The target was a YolD-like family protein from Paenibacillus sp. J31TS4.

Target sequence: MMLPEHVAEIRRHRAELEKKERPTLDEQQVSLISEAIQASLIDGTDITIKVFDMFEDRYITGRVERVDQQLRQIKLAYDGDYEWIKLSDMIGVVE

Starting nanobody, numbered sequentially along the chain: QVQLVESGGGLVQAGDSLRLACAASGITSSIRAMGWFRQAPGKEREYIARILVIFGDAYYADSVKGRYTISRDNAKNTAYLQMNSLKPEDTANYYCAASSRALARWTPGGDFYWGQGTQVTVSS

Folding the sequences together gives this model.
């Protein structure tokens, strides 16, 4: 029988071993993301953004409600909620 | 329609800095990228730099990397080209360009809205 602190330690160690690095996007990929964001902002249509995570990437769907150019992030709105997403975390878009 | 008006050109000495501006008007929501070309006397028009509208990602031709910086003011729909350590070889007519496509090819024959140009002359 494993103690709770042993389980937590094993999980933490495994997570550290499975970390992945943030990919570097080329100009073409950045251009596609930027165009999709601008289109959603202007047209009010939903987009799906693939968001980097060091363990498992996420897909988030919503409408771009605001762009903050100083902080380089967007406000993505969905179902009465929202999430701010940094450009540095965006690794792709799906229409 | 999109109209582009360049400003900030002039006569400067080698080593000086100069900042060009390009103000966009008209249906500016269609603009995905803005950028700059230049044309020296007797030469072909040359791509210099571009900036994506939404986040300001900037890209540069090798000939100007490290000396020029492109930026944009969203509220004014205006792109800027900061030119540092100017050389006589930088003497040219500088043209602003705007594209309605993020993946436009930035070559002189590309499908752009064009400004009328602003002259930069760098004396030795």
């Amino acid at each position: 029988m494993m103690l709770p602190e042993h389980v937590a330690e094993i999980r933490r160690h495994r997570a550290e071993l499975e970390k992945k690095e943030r990919p570097t996007l080329d100009e073409q990929q950045v251009s596609l993301i930027s165009e999709a964001i601008q289109a959603s902002l202007i047209d009010g249509t939903d987009i799906t953004i693939k968001v980097f995570d060091m363990f498992e990437d996420r897909y988030i769907t919503g409408r771009v409600e605001r762009v903050d150019q100083q902080l380089r992030q967007i406000k993505l709105a969905y179902d009465g909620d929202y999430e701010w997403i940094k450009l540095s975390d965006m690794i792709g878009v799906v229409e | 329609q999109v109209q582009l008006v360049e400003s900030g050109g002039g006569l400067v000495q080698a080593g000086d800095s100069l900042r060009l501006a390009c103000a966009a008007s008209g249906i500016t929501s269609s603009i995905r990228a803005m950028g700059w070309f230049r044309q020296a006397p007797g030469k072909e028009r040359e791509y210099i730099a571009r900036i994506l509208v939404i986040f300001g990602d900037a890209y540069y031709a090798d000939s100007v990397k490290g000396r020029y910086t492109i930026s944009r003011d969203n509220a004014k729909n205006t792109a800027y080209l900061q030119m540092n350590s100017l050389k006589p070889e930088d003497t040219a007519n500088y043209y602003c360009a705007a594209s309605s496509r993020a993946l436009a090819r930035w070559t002189p024959g590309g499908d752009f809205y064009w400004g009328q140009g602003t002259q930069v002359t760098v004396s030795s």

All structures and outcomes here were computed, and none was checked by experiment.

## Step 1: Leu52 and Asp57

The CDR2 changes p.Leu52Tyr/p.Asp57Gln were predicted to bind more weakly than the starting nanobody, the initial parent sequence. Leu52 had rested against target Ser31, while Asp57 touched target Val30 and formed a salt bridge with target Arg72. No reliable pose remained, perhaps because of tyrosine's bulk or the lost charge.

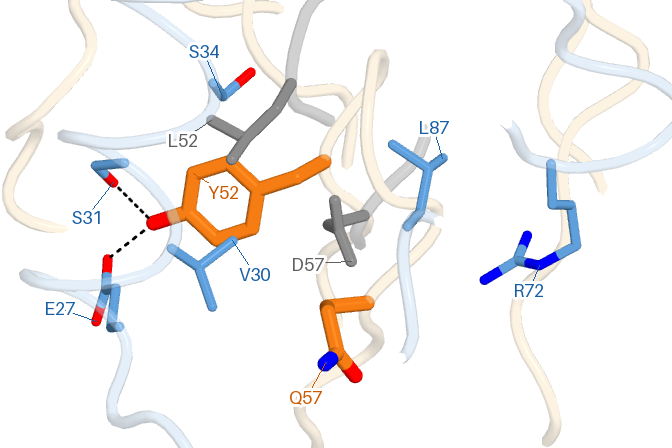
Changes p.Leu52Tyr/p.Asp57Gln near target Val30, Ser31 and Arg72, with old side chains gray, new ones orange and target residues blue. Here and below, any dashes link polar atoms that lie close in one sampled model; only those that persist from model to model count as bonds in the text.

## Step 2: Leu52 and Asp57

With p.Leu52Tyr/p.Asp57Tyr, the modelled interaction got weaker. Two aromatic rings may have crowded the target helix at Val30 and Ser31, though the placement was uncertain. Tyr52, shared with step 1, could account for both results.

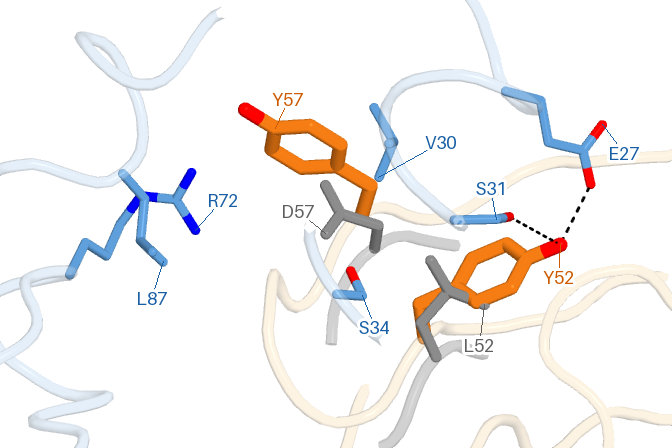
Changes p.Leu52Tyr/p.Asp57Tyr near target Val30, Ser31 and Arg72.

## Step 3: Arg50 and Ala102

Predicted affinity was lower for p.Arg50Asn/p.Ala102Tyr, and no dependable pose emerged. Short, neutral asparagine could not reproduce the salt bridge from CDR2 Arg50 to target Glu27. In CDR3, Ala102 had sat against target Ser31 and Glu35, possibly leaving little room for a ring.

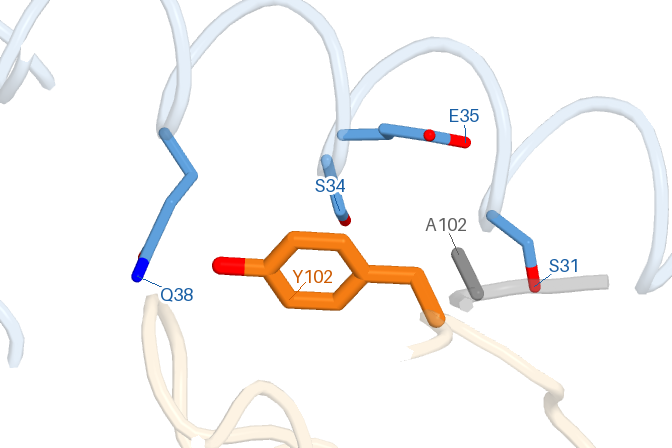
Change p.Ala102Tyr near target Ser31, Ser34 and Glu35.

## Step 4: Arg32 and Tyr59

The pair p.Arg32Lys/p.Tyr59Thr came out behind in the prediction, without a settled pose. CDR1 Arg32 had leaned on target Gln38, and CDR2 Tyr59 on target Glu27. Lysine kept the charge, whereas threonine gave up a broad ring, arguably the greater loss.

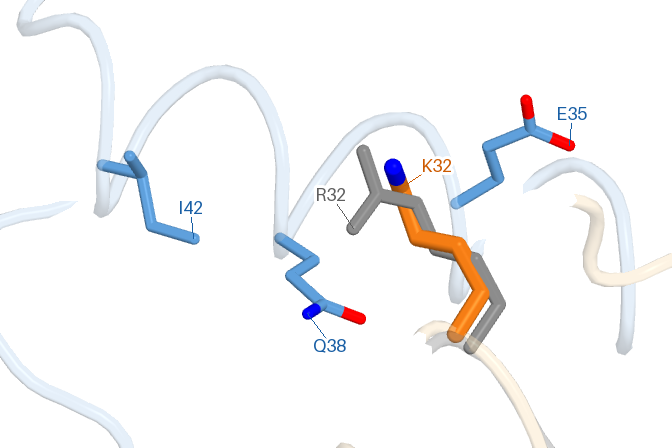
Change p.Arg32Lys near target Glu35, Gln38 and Ile42.

## Step 5: Asp57 and Ala102

The variant p.Asp57Glu/p.Ala102Leu was predicted to bind more weakly and could not be placed reliably. Glutamate preserved the charge that had faced target Arg72, but lengthened the side chain. Leucine may have been too large beside target Ser31 and Glu35.

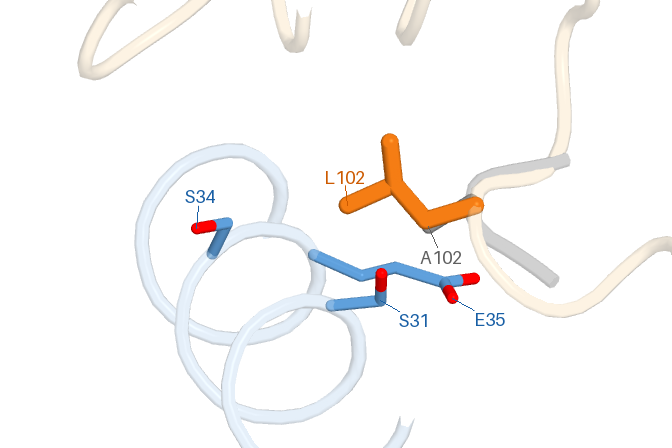
Change p.Ala102Leu near target Ser31, Ser34 and Glu35.

## Step 6: Ile31 and Leu103

Predicted affinity was essentially unchanged by p.Ile31Pro/p.Leu103Ile, and the parent sequence stayed. In CDR1, Ile31's backbone hydrogen bond to target Gln38 dwindled to a faint touch with proline. In CDR3, Ile103 kept leucine's contacts with target Ser31 and Leu32 but lost Gln28. Binder Arg101 newly met target Glu35, perhaps compensating.

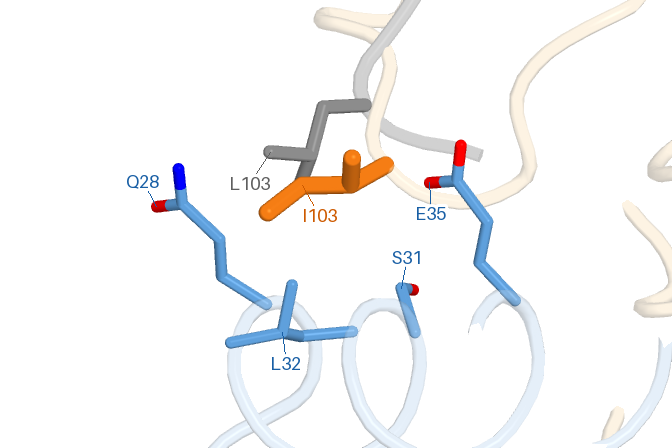
Change p.Leu103Ile near target Gln28, Ser31 and Leu32.

## Step 7: Phe55 and Gly56

The modelled interaction weakened with p.Phe55His/p.Gly56Arg in CDR2, leaving no trustworthy pose. Phe55 had nestled among target Ile37, Val67, Arg72, Ile74 and Leu87, a mostly hydrophobic patch that probably suited polar histidine less. Gly56 had made no lasting contact, and arginine there might have repelled target Arg72.

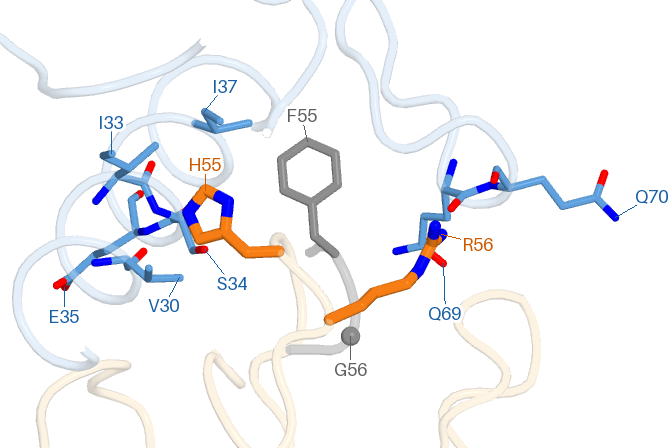
Changes p.Phe55His/p.Gly56Arg, laid onto the parent's pose, near target Ser34, Ile37 and Gln69.

## Step 8: Ser29 and Leu103

The changes p.Ser29Asn/p.Leu103Ala were predicted to bind more tightly and entered the parent sequence. CDR1 Ser29 had grazed target Gln38 and Ile42, while Asn29 made no steady contact. Ala103 gave up target Gln28, kept Ser31 and Leu32, and added packing and a backbone hydrogen bond with Glu35.

Binder Ala102 shifted from target Ser31 to Ser34, Ile54 reached target Ile37, and Ile31 lost its bond to target Gln38. The smaller side chain may have let CDR3 settle closer to the helix, although neither change was tried alone.

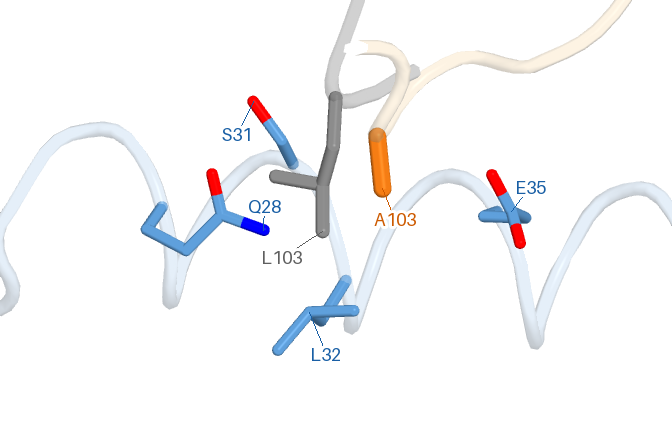
Change p.Leu103Ala near target Gln28, Ser31, Leu32 and Glu35.

## Step 9: Ile31 and Leu52

Predicted affinity was far lower with p.Ile31Arg/p.Leu52Val, and the pose became uncertain. Ile31 had only brushed target Gln38, so its contacts explained little. Valine, shorter than leucine and branched nearer the backbone, may have fitted poorly against target Ser31.

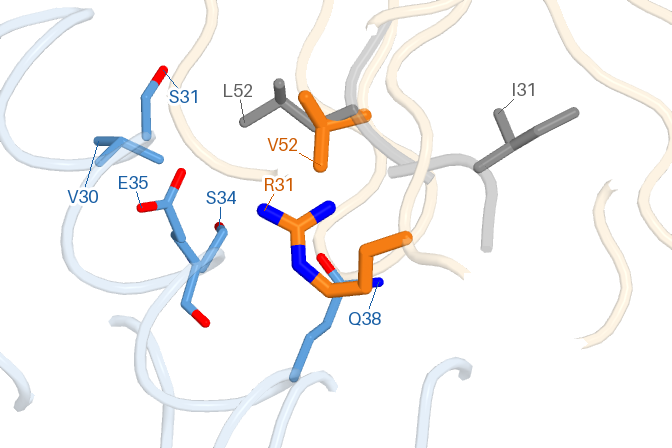
Changes p.Ile31Arg/p.Leu52Val, laid onto the parent's pose, near target Ser31 and Gln38.

## Step 10: Leu52 and Phe55

The combination p.Leu52Met/p.Phe55Thr fell far behind in the prediction, with no convincing placement. Phe55 had been lying against target Val67, Gln69, Arg72 and Leu87, and small, polar threonine probably covered too little of them. Methionine could also have disturbed the contact with target Ser31.

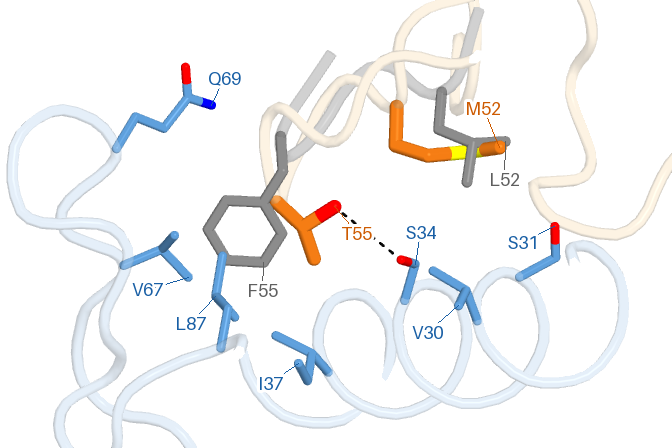
Changes p.Leu52Met/p.Phe55Thr near target Ser31, Val67 and Leu87.

## Step 11: Tyr59 and Ala103

With p.Tyr59Thr/p.Ala103Arg, the modelled interaction got much weaker and no pose was dependable. The ring against target Glu27 was removed again. Arginine could in principle have paired with target Glu35, but its length may have undone Ala103's close approach.

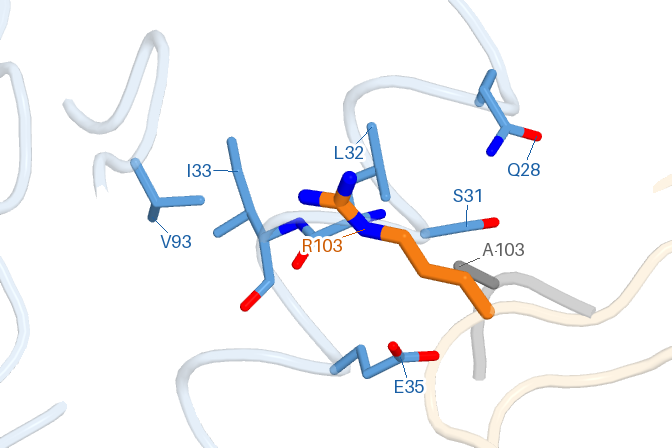
Change p.Ala103Arg, laid onto the parent's pose, near target Ser31, Leu32 and Glu35.

## Step 12: Phe55 and Ala104

The variant p.Phe55Ser/p.Ala104Pro was predicted to bind far more weakly and lacked a credible pose. Serine offered little nonpolar surface to target Val67 and Leu87. Ala104 had scarcely reached target Glu35, but proline could have distorted CDR3.

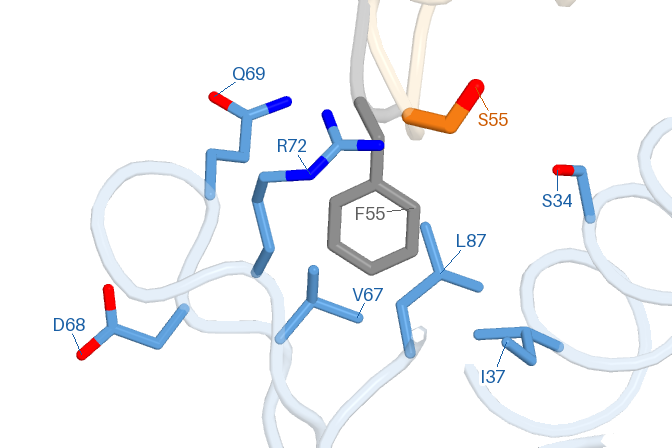
Change p.Phe55Ser, laid onto the parent's pose, near target Val67, Arg72 and Leu87.

## Step 13: Asp57 and Tyr59

Predicted affinity dropped sharply for p.Asp57Asn/p.Tyr59Leu, and the binder's position was unresolved. Asparagine kept aspartate's shape without the charge that paired with target Arg72. Leucine, like threonine earlier, may have been a poor substitute for the ring against target Glu27.

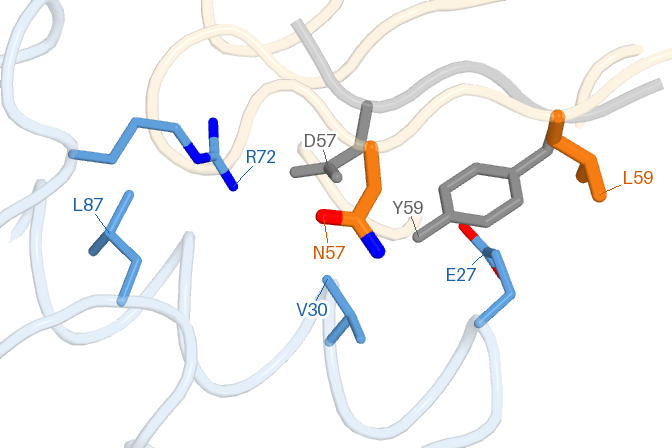
Changes p.Asp57Asn/p.Tyr59Leu near target Glu27, Val30 and Arg72.

## Step 14: Arg50 and Phe55

The pair p.Arg50Ser/p.Phe55Ser came out far behind in the prediction, with no secure pose. It removed both the charge facing target Glu27 and the ring covering target Val67 and Leu87. Either loss might have sufficed.

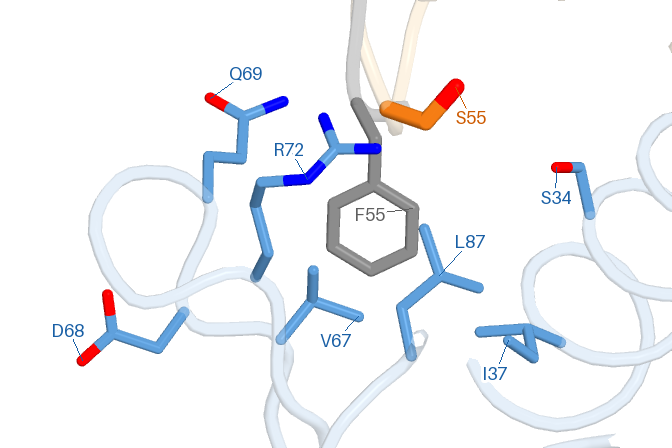
Change p.Phe55Ser, laid onto the parent's pose, near target Val67, Gln69 and Leu87.

## Step 15: Arg101 and Ala102

The modelled interaction held level with p.Arg101Asn/p.Ala102Ser in CDR3, so the parent sequence was retained. Arg101's salt bridge to target Glu35 faded to a slight touch, and Ala103 lost its bond there, but binder Arg32 took up a salt bridge to that glutamate. Ser102 kept alanine's packing on target Ser34 and Glu35 and its backbone bond to Glu35, suggesting that a small polar residue fitted.

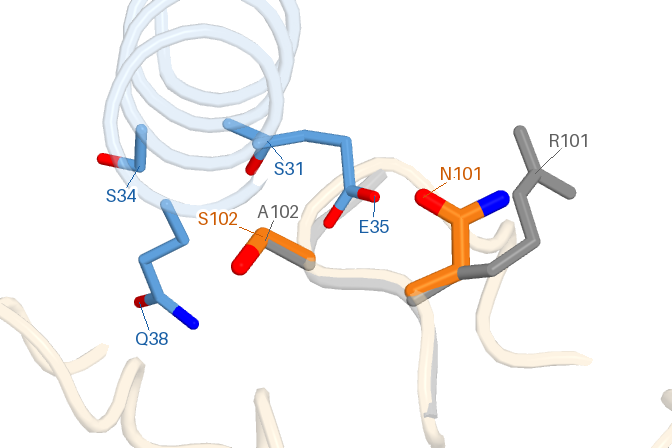
Changes p.Arg101Asn/p.Ala102Ser near target Ser34 and Glu35.

## Step 16: Ile31 and Ala102

The changes p.Ile31Leu/p.Ala102Pro were predicted to bind much more weakly, and no pose stood out. Leucine was a mild swap at a marginal contact with target Gln38. Proline was the likelier cause, since it lacks an amide hydrogen and could have disrupted Ala102's backbone bond to target Glu35.

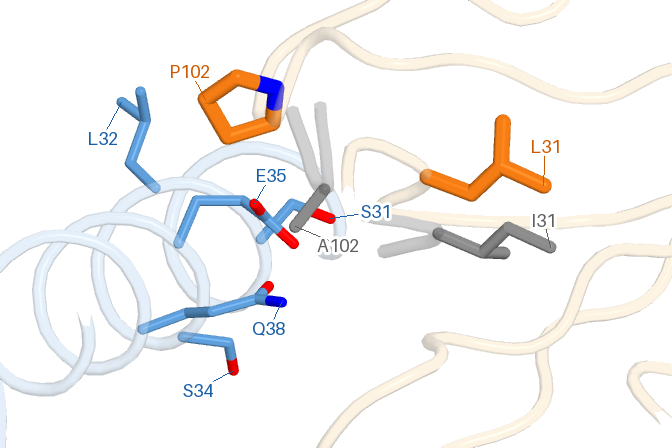
Changes p.Ile31Leu/p.Ala102Pro near target Ser34, Glu35 and Gln38.

## Step 17: Arg32 and Ser100

Predicted affinity was far higher with p.Arg32Ala/p.Ser100Leu, which became the parent sequence. Ala32 only skimmed target Gln38, where arginine had packed, and CDR3 position 100 had no steady target contact before or after. Binder Ile31 regained its backbone bond to Gln38, and Phe55 traded target Gln69 for Ile37 and Gln73. The direct contacts did not explain the gain, which may have come from better-seated loops.

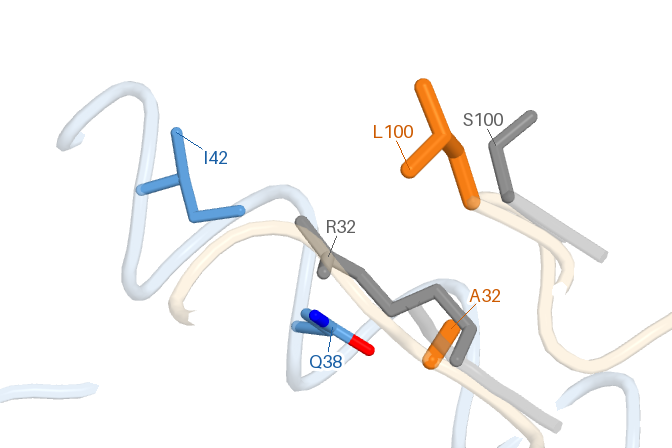
Changes p.Arg32Ala/p.Ser100Leu with target Gln38 and Ile42.

## Step 18: Phe55 and Gly56

The modelled interaction got stronger with p.Phe55Met/p.Gly56Met, and both were carried forward. Met55 left phenylalanine's patch around target Val67 and Leu87 for helix residues Val30, Ile33 and Ser34, moving its backbone hydrogen bond from Arg72 to Ser34. Met56 lay against target Gln69 and Arg72, whereas glycine had merely grazed Gln69.

Binder Ile54 gained target Ser34 but lost Val67 and its bond to Gln69, and Asp57 lost its salt bridge, which was evidently dispensable here. Two flexible, nonpolar side chains apparently shared the surface well, though their contributions were not separated.

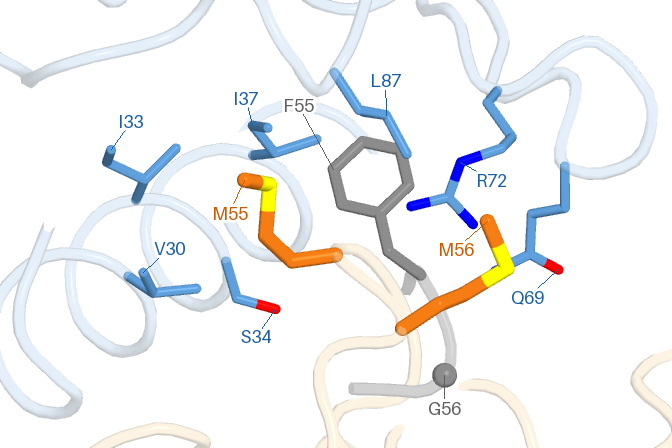
Changes p.Phe55Met/p.Gly56Met near target Val30, Ile33, Ser34, Gln69 and Arg72.

## Step 19: Leu52 and Val53

The CDR2 pair p.Leu52Met/p.Val53Leu came out far behind in the prediction. Leu52 had packed against target Val30 and Ser31, but Met52 touched them only lightly. Leu53 kept valine's backbone bond to target Gln69. Although binder Ser30 gained a bond to target Gln38, Ile54, Met55 and Ala102 each lost an interaction with target Ser34, suggesting a looser grip on the helix.

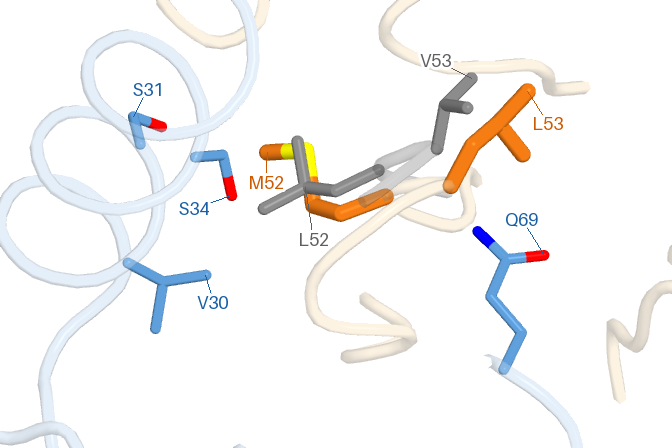
Changes p.Leu52Met/p.Val53Leu near target Val30, Ser31, Ser34 and Gln69.

## What the predictions favored

The best design came from step 18. It carried p.Ser29Asn/p.Arg32Ala/p.Phe55Met/p.Gly56Met/p.Ser100Leu/p.Leu103Ala and was predicted to bind far more tightly than the start, with a confidently modelled interface.

Final sequence: QVQLVESGGGLVQAGDSLRLACAASGITNSIAAMGWFRQAPGKEREYIARILVIMMDAYYADSVKGRYTISRDNAKNTAYLQMNSLKPEDTANYYCAASLRAAARWTPGGDFYWGQGTQVTVSS

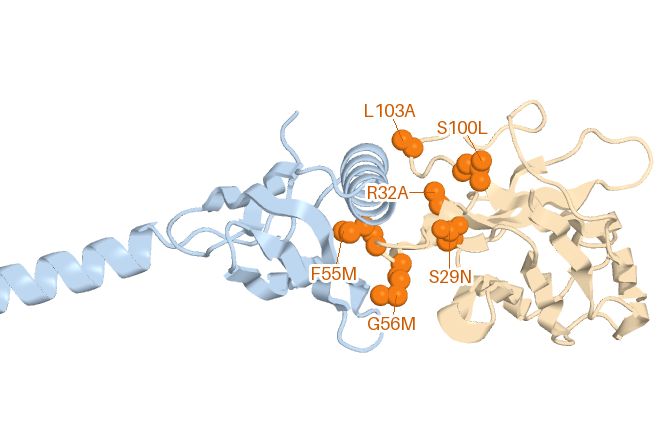
The final complex, with the target pale blue, the binder pale orange and side chains differing from the start as orange spheres.

Changes always came in pairs, so these preferences were inferences. The predictions favored nonpolar CDR2 side chains along the target helix: Leu52 on Val30 and Ser31, Ile54 on Ser34, Ile37 and Gln38, and Met55 on Val30, Ile33 and Ser34. Beside them, Met56 covered target Gln69 and Arg72. Target Glu27 was served by the charge of binder Arg50 and the ring of Tyr59.

Small residues at binder positions 102 and 103 accompanied backbone hydrogen bonds to target Glu35. Further hydrogen bonds joined binder Asn29 and Ile31 to target Gln38, and Val53 and framework Asn74 to target Gln69.

The predictions argued against polar residues at binder position 55, bulk or proline at 102, and arginine at 103. Every variant replacing Arg50, Leu52, Asp57 or Tyr59 also fell behind, so the predictions favored keeping them, even though Asp57 ended with only its contact on target Val30.